# Nanobody variants against CheW

Target, chemotaxis protein CheW from Eubacteriales: MAIRQFVKFTVGDAEFGVEISQVREIIKLQEMVKVPDAPAYIEGLMNLRGSVLTVYNLRKRLGMQDKEFDENCKIITVYHNDLLVGFTVDSVNEIIRIDDERIEDTPASVPNVDRKFISKVVKLDENRLMIVLDLTNVFSPDEETEIREFISKNENKVLQ

Starting nanobody, numbered sequentially along the chain: EVQLVESGGGVVQPGGSLRLSCAASGFTESPYFMAWYRQAAGIERELIASIFSDGETYYVDSVKGRFTISRDNSENTMYLQMNSLRAEDTGLYYCARFSFDGTKSIYWGQGTLVTVSS

Computed backbone of the complex, before any changes:
Amino acid sequence: MAIRQFVKFTVGDAEFGVEISQVREIIKLQEMVKVPDAPAYIEGLMNLRGSVLTVYNLRKRLGMQDKEFDENCKIITVYHNDLLVGFTVDSVNEIIRIDDERIEDTPASVPNVDRKFISKVVKLDENRLMIVLDLTNVFSPDEETEIREFISKNENKVLQ
Amino acid sequence: EVQLVESGGGVVQPGGSLRLSCAASGFTESPYFMAWYRQAAGIERELIASIFSDGETYYVDSVKGRFTISRDNSENTMYLQMNSLRAEDTGLYYCARFSFDGTKSIYWGQGTLVTVSS
């Protein structure tokens, strides 16, 4: 019987999880280079110790109402193939251990979240769900291509 | 200043054993969660073993039964005992420490190189 380990975090009123094996770093917001032609959910590009990090606003990407960043906000970084990508979240709460048998494929009632990004759900208790995201697979092939073009155009400015 | 330092890497033949250590210094709180990650050439860093504050351990299938994670809280040291080593175990091994103290949530060591070759 397998145990899965998730970083639990919040965006809006919802609790989310990402498998800890996907997570590279969890950092505070830092200065970013804005990308004027990018979709609204891209906050910008960041130099993370010599690597370009593309920073997504996860709240906007999920179709939630916008919110100003505060001191609790973190960036969760992952790799999407060879791209280092960061996602802003409202807070990071804990690392939770879940029996694999408790993880369900069918997100039948997940309020206020665009179902495209949900891979699994976990019932935390009778009244609470954790929505499992695969942050390494949030982009379509077209979106990935667009991101690579943004990086290519701005890499020298971000890394200088 | 907080610091994680790995040691114990080296060159070993297939079927051999190594013991890695991760010494923590400068931390004021007990570790909530600690882990070993491995990075092979051209591959993303992967979680391979973890240990929680209650002593429970978890392993990925590729190392289960061959590797053992442990720690000595009085010495602030985590260990990875690696037995029955294979060529695919070659890589840079990092220790990681998770904390939710409001500055960083993950601290990394610099890594120690393990090479499994005949």

All structures and binding changes described here were predicted by computation, not observed in experiments.

## 1. D54Q, T103L, S105R

The starting nanobody was the first template, and it received D54Q, T103L and S105R. Its CDR2 residue Asp54 had formed a salt bridge with target Arg97. In CDR3, Thr103 had made no lasting contact and Ser105 had grazed target Ile26. The prediction for these mutations: a worse binder. No reliable pose emerged, possibly because the salt bridge was removed.

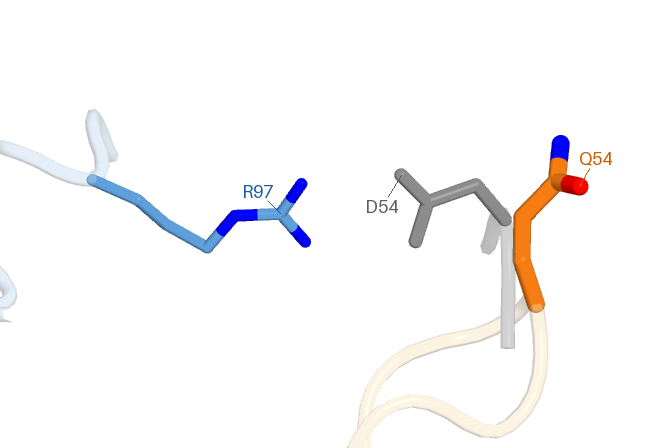
D54Q beside target Arg97, with the old side chain gray, the new one orange and the target blue. These views use one predicted model apiece and draw its polar contacts as dashes; the text counts only contacts that most of the models share.

## 2. F100Y

F100Y added a hydroxyl to a CDR3 ring that had rested on target Val92, Glu94 and Ile95. Per the model, binding moved downward relative to the template. The variant could not be placed with confidence. A hydroxyl may have been costly to bury against this largely nonpolar patch.

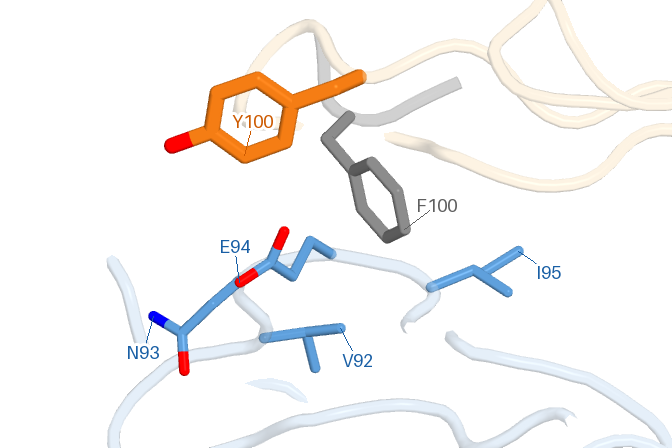
F100Y overlaid on the template's pose, with target Val92, Asn93, Glu94 and Ile95.

## 3. F52W

F52W enlarged a CDR2 ring that had lain against target Gln5, Ile95 and Arg97. This variant was predicted to bind the target far more tightly, and it became the template. Trp52 kept those contacts, reached target Ile96 and hydrogen-bonded to target Gln5. Elsewhere, binder Ser105 gained a backbone-to-backbone hydrogen bond with target Ile26, while binder Lys104 came near the like-charged target Arg49. The indole probably helped by offering both a broader face and a hydrogen-bond donor.

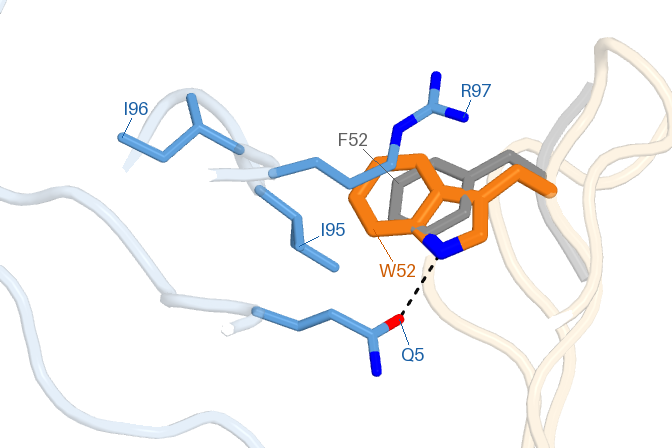
F52W with target Gln5, Ile95, Ile96 and Arg97.

## 4. Y32R, F33D, Y58S, F98L

Y32R, F33D, Y58S and F98L replaced four binder aromatics. Tyr32 in CDR1 had touched target Ile95 and hydrogen-bonded to its backbone. Phe33 (CDR1) and Phe98 (CDR3) had covered target Ile20 and Ile95. Tyr58 (CDR2) had met target Ile3, Gln5 and Arg97, hydrogen-bonding to the last. With these mutations in place, predicted binding fell sharply. No dependable pose remained, plausibly because smaller or charged side chains suited the target's isoleucines poorly.

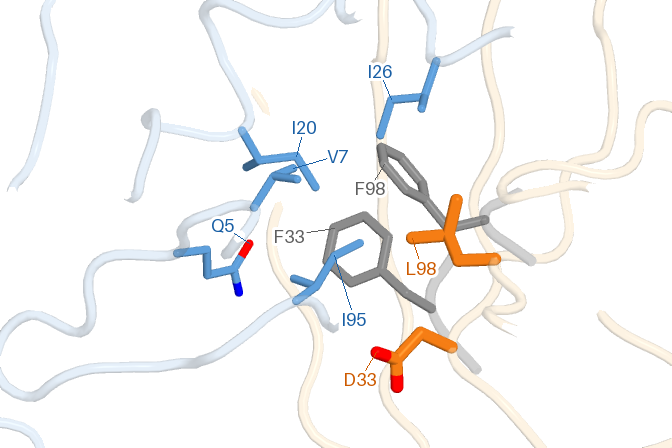
F98L and F33D with target Gln5, Val7, Ile20, Ile26 and Ile95.

## 5. F33I, E56V, K104L

Before F33I, E56V and K104L, binder Phe33 had contacted target Ile20 and Ile95, Glu56 (CDR2) had brushed target Arg97, and Lys104 (CDR3) had sat near target Arg49. The computed result: a better binder, which became the template.

Leu104 settled against target Val7, Ile26, Val92 and Ile95, while Ile33 kept only target Ile95. Binder Leu47 gained target Ile20, and binder Phe100 lost its packing on target Val92, Glu94 and Ile95. Trading charge repulsion for nonpolar contact at position 104 was a likely contributor, though it was not tested alone.

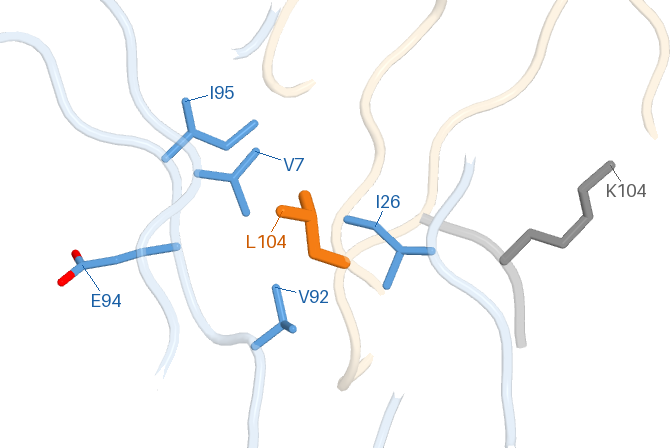
K104L, with the old binder overlaid on the new pose, beside target Val7, Ile26, Val92, Glu94 and Ile95.

## 6. W52E, V56S, Y58D

W52E, V56S and Y58D all lay in CDR2. Trp52 and Tyr58 had together covered target Ile3, Gln5 and Ile95 through Arg97, while Val56 had scarcely reached Arg97. Per the model, binding moved far downward from the template, and the pose was uncertain. Any attraction between the new acids and target Arg97 apparently could not replace the packing of two rings.

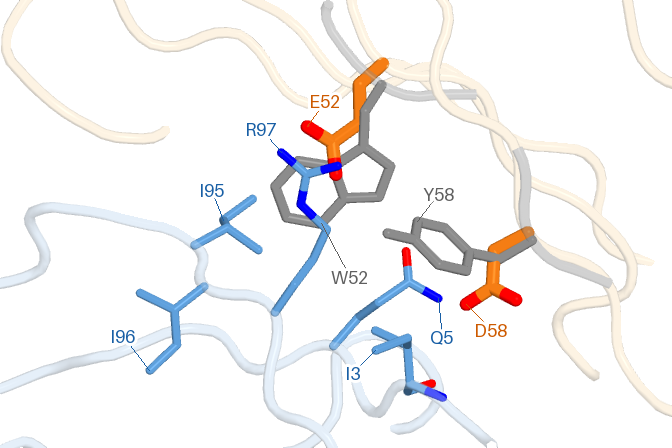
W52E and Y58D overlaid on the template's pose, with target Ile3, Gln5 and Ile95 through Arg97.

## 7. D54A, Y58W, L104H

D54A, Y58W and L104H changed the binder's salt bridge to target Arg97, the tyrosine hydrogen-bonded to that arginine, and the leucine on target Val7, Ile26, Val92 and Ile95. The variant was predicted to bind much more loosely and had no credible pose. Losing both polar links to Arg97 could have been responsible, as could putting histidine on a nonpolar patch.

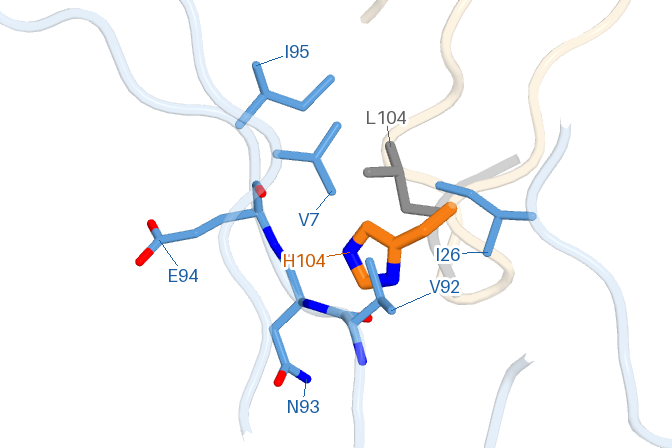
L104H overlaid on the template's pose, with target Val7, Ile26 and Val92 through Ile95.

## 8. V56E, T103Q, L104I, I106L

V56E restored the starting residue at a position that skimmed target Arg97, alongside T103Q, L104I and I106L in CDR3. Thr103 had touched target Lys74, Leu104 the patch around target Val92, and Ile106 target Val23 and Ile26. With these in place, modelled binding rose, and the variant became the template.

Glu56 and Gln103 kept their predecessors' contacts. Ile104 lay on target Val92, Glu94 and Ile95, and Leu106 on target Val23 and Arg24, while binder Tyr32 stopped packing against target Ile95. Altered branching may have improved the fit, but the contacts did not clearly explain the gain.

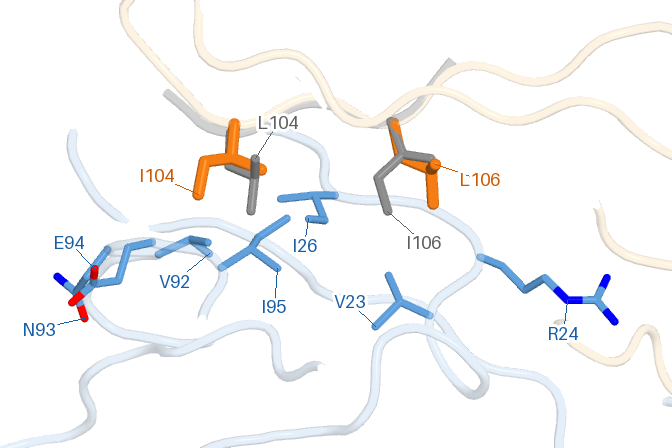
L104I and I106L with target Val23, Arg24, Ile26 and Val92 through Ile95.

## 9. W52V

W52V shrank the residue that had spanned target Gln5, Ile95, Ile96 and Arg97. The prediction for W52V: a far worse binder. Val52 reached only target Arg97, which gained a salt bridge from binder Glu56 but lost its hydrogen bond with binder Tyr58. Valine was presumably too small to cover the target's strands, and it could not hydrogen-bond to Gln5 as the indole had.

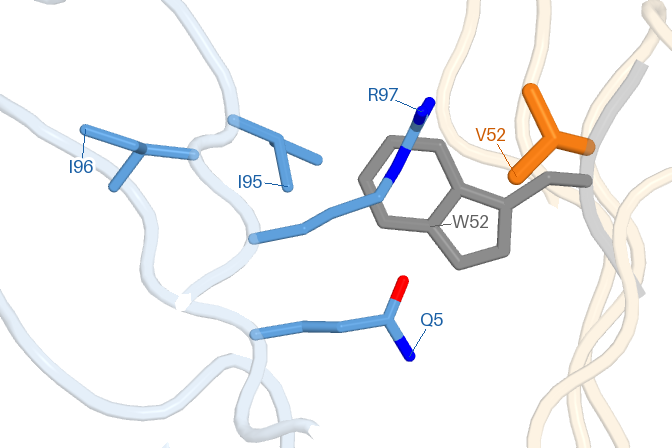
W52V with target Gln5, Ile95, Ile96 and Arg97.

## 10. I33N, S50H, W52Y, F100Y

This variant combined I33N, S50H, W52Y and F100Y. Binder Ile33 and Phe100 had both touched target Ile95 in the current template, while Ser50 and Trp52 in CDR2 had hydrogen-bonded to target Gln5. Per the model, binding moved steeply downward. No pose was trustworthy, so crowding near Gln5 and added polarity near Ile95 remained only possible causes.

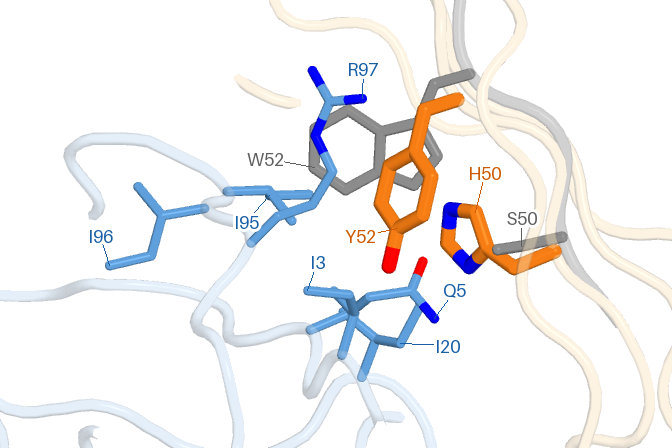
W52Y and S50H overlaid on the template's pose, with target Ile3, Gln5, Ile20 and Ile95 through Arg97.

## 11. I33W, W52E, F98W, I104V

I33W, W52E, F98W and I104V each altered a binder residue that had contacted target Ile95. The variant was expected to bind far more loosely than the template, and its position on the target was unresolved. Loss of Trp52 was a likely cause, given variant 9, although two new tryptophans might also have crowded the interface.

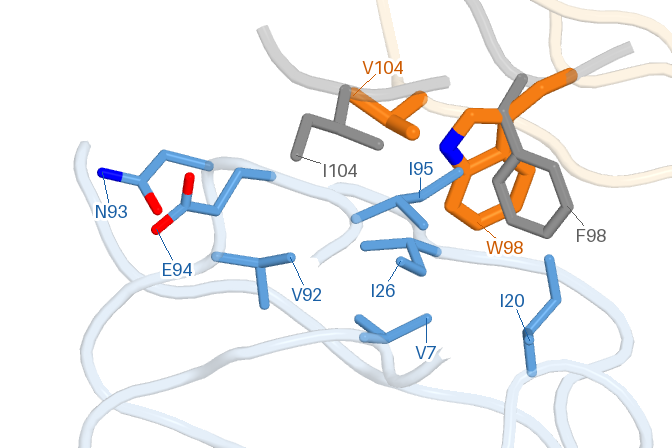
I104V and F98W with target Val7, Ile20, Ile26 and Val92 through Ile95.

## 12. S50I

S50I replaced the small CDR2 residue that had hydrogen-bonded to target Gln5. With S50I in place, predicted binding fell a long way, leaving no convincing pose. Isoleucine lacks the hydroxyl and takes more room, so the lost bond, crowding or both could have been responsible.

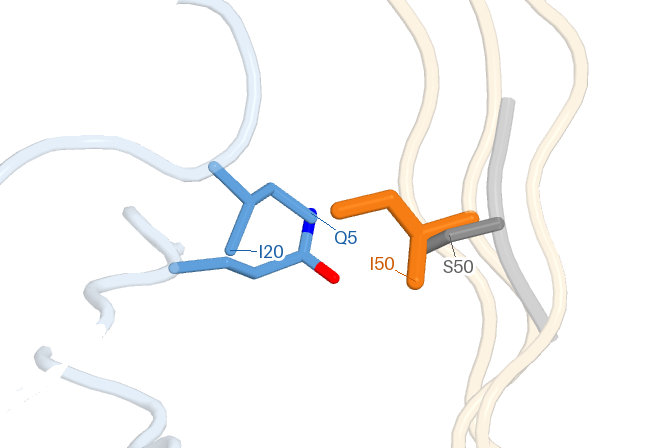
S50I overlaid on the template's pose, with target Gln5 and Ile20.

## 13. Y58F, F98L, I104Q, L106I

Y58F removed the hydroxyl bonded to target Arg97. F98L, I104Q and L106I changed CDR3 residues that had covered, respectively, target Ile20 and Ile95; Val92, Glu94 and Ile95; and Val23 and Arg24. The modelled outcome: a much worse binder. No reliable complex was obtained. Weaker nonpolar packing by CDR3 was a plausible cause, but no single mutation could be blamed.

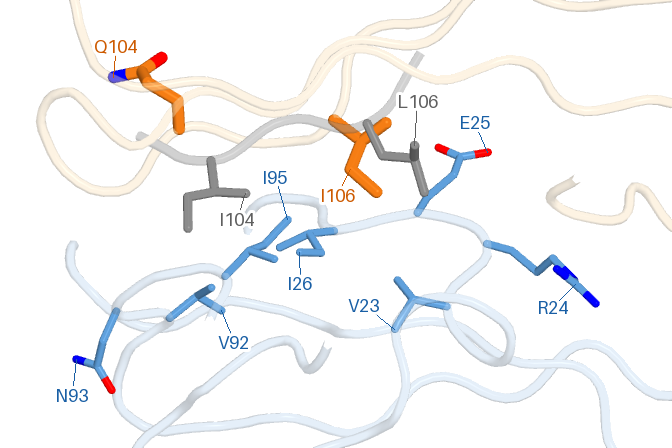
I104Q and L106I with target Val23 through Ile26, Val92, Asn93 and Ile95.

## 14. I33M, W52E, Q103I

Before I33M, W52E and Q103I, binder Ile33 had touched target Ile95, Trp52 had spanned target Gln5 and Ile95 through Arg97, and Gln103 had leaned on target Lys74. Per the model, binding moved far below that of the template. The pose was again uncertain, and removal of the indole was the most obvious suspect.

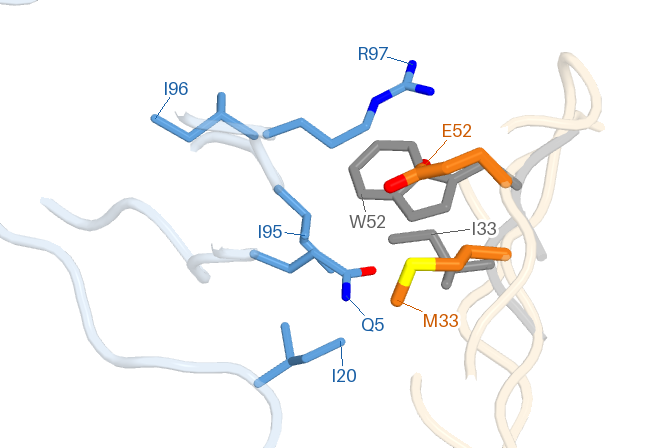
W52E and I33M overlaid on the template's pose, with target Gln5, Ile20 and Ile95 through Arg97.

## 15. W52E, F98W, F100I

W52E, F98W and F100I exchanged three binder rings that had shared target Ile95. The variant was predicted to bind the target much more loosely.

Glu52 hydrogen-bonded to target Gln5 and formed a salt bridge with target Arg97, but missed Ile95 and Ile96. Trp98 spread over target Val7, Ile20, Val23, Ile26 and Ile95, whereas Ile100 hardly reached Ile95. Binder Tyr58 lost its contact with target Ile3 and its hydrogen bond to Arg97. The new interactions seemingly did not compensate for the lost aromatic packing.

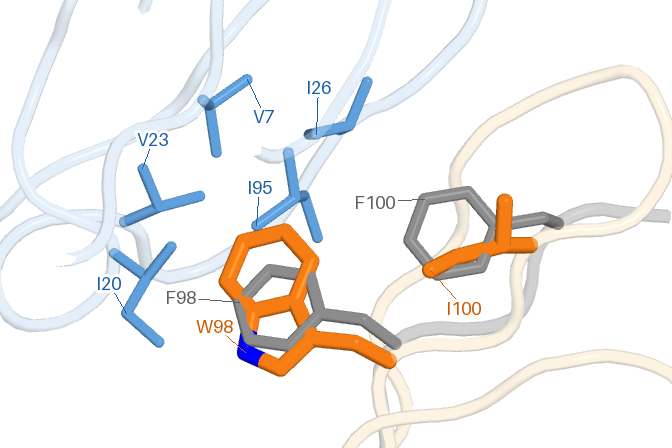
F98W and F100I with target Val7, Ile20, Val23, Ile26 and Ile95.

## 16. Y58L

Y58L replaced the ring that had lain across target Ile3, Gln5 and Arg97. With Y58L in place, computed binding stayed about level, and the template was kept. Leu58 touched the same residues without the hydrogen bond to Arg97, which gained a salt bridge from binder Glu56. Either packing mattered more than the hydroxyl here, or the new bridge offset its loss.

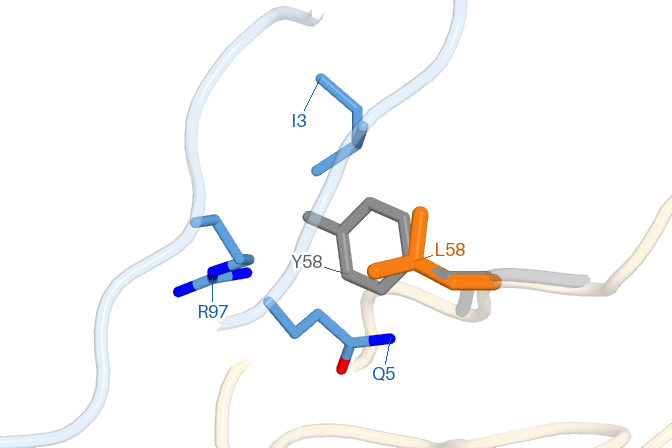
Y58L with target Ile3, Gln5 and Arg97.

## 17. L106F

L106F put a ring where binder Leu106 had met target Val23 and Arg24. The prediction for L106F: a far worse binder. Phe106 touched the same two residues, so the contacts did not explain the drop. The larger, flatter side chain may have fitted less comfortably.

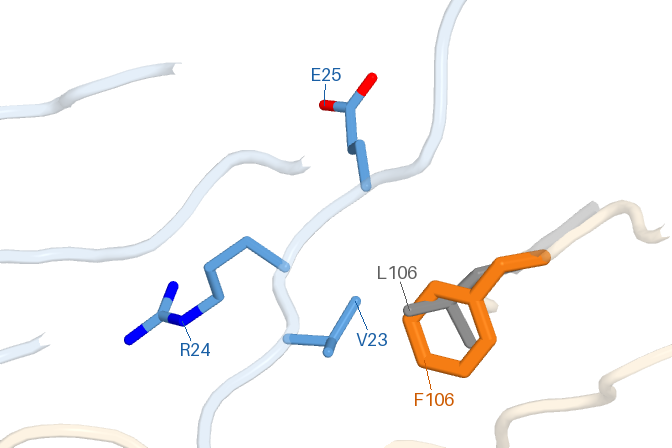
L106F with target Val23, Arg24 and Glu25.

## Final design and what the predictions favored

Variant 8 ranked best, with predicted binding far better than the start. It carried F33I, F52W, T103Q, K104I and I106L.

Final sequence: EVQLVESGGGVVQPGGSLRLSCAASGFTESPYIMAWYRQAAGIERELIASIWSDGETYYVDSVKGRFTISRDNSENTMYLQMNSLRAEDTGLYYCARFSFDGQISLYWGQGTLVTVSS

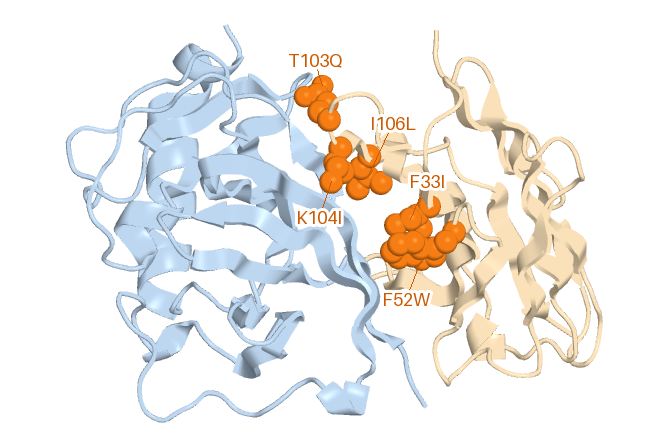
The final complex, with the target pale blue, the binder pale orange and side chains differing from the start as orange spheres.

The predictions favored nonpolar cover for CheW's strands around Ile95, with polar partners for its Gln5 and Arg97. Single mutations gave the clearest guidance for the binder: tryptophan at 52 over phenylalanine or valine, a small hydrogen-bonding serine at 50 over isoleucine, phenylalanine at 100 over tyrosine, and leucine at 106 over phenylalanine. Position 58 accepted tyrosine or leucine.

Combined mutations gave weaker support for nonpolar residues at binder positions 33 and 98, leucine or isoleucine at 104, and Asp54 opposite target Arg97. The framework also made contact, with Tyr37 and Trp108 hydrogen-bonding to the backbone of target Ile20 and Arg24, respectively, though neither was varied.

The predictions argued against added bulk at binder positions 50 and 106 and, less directly, against polar side chains on the target's nonpolar patch. Every variant that gave up Trp52 was predicted to bind far worse, even when it gained a salt bridge to target Arg97.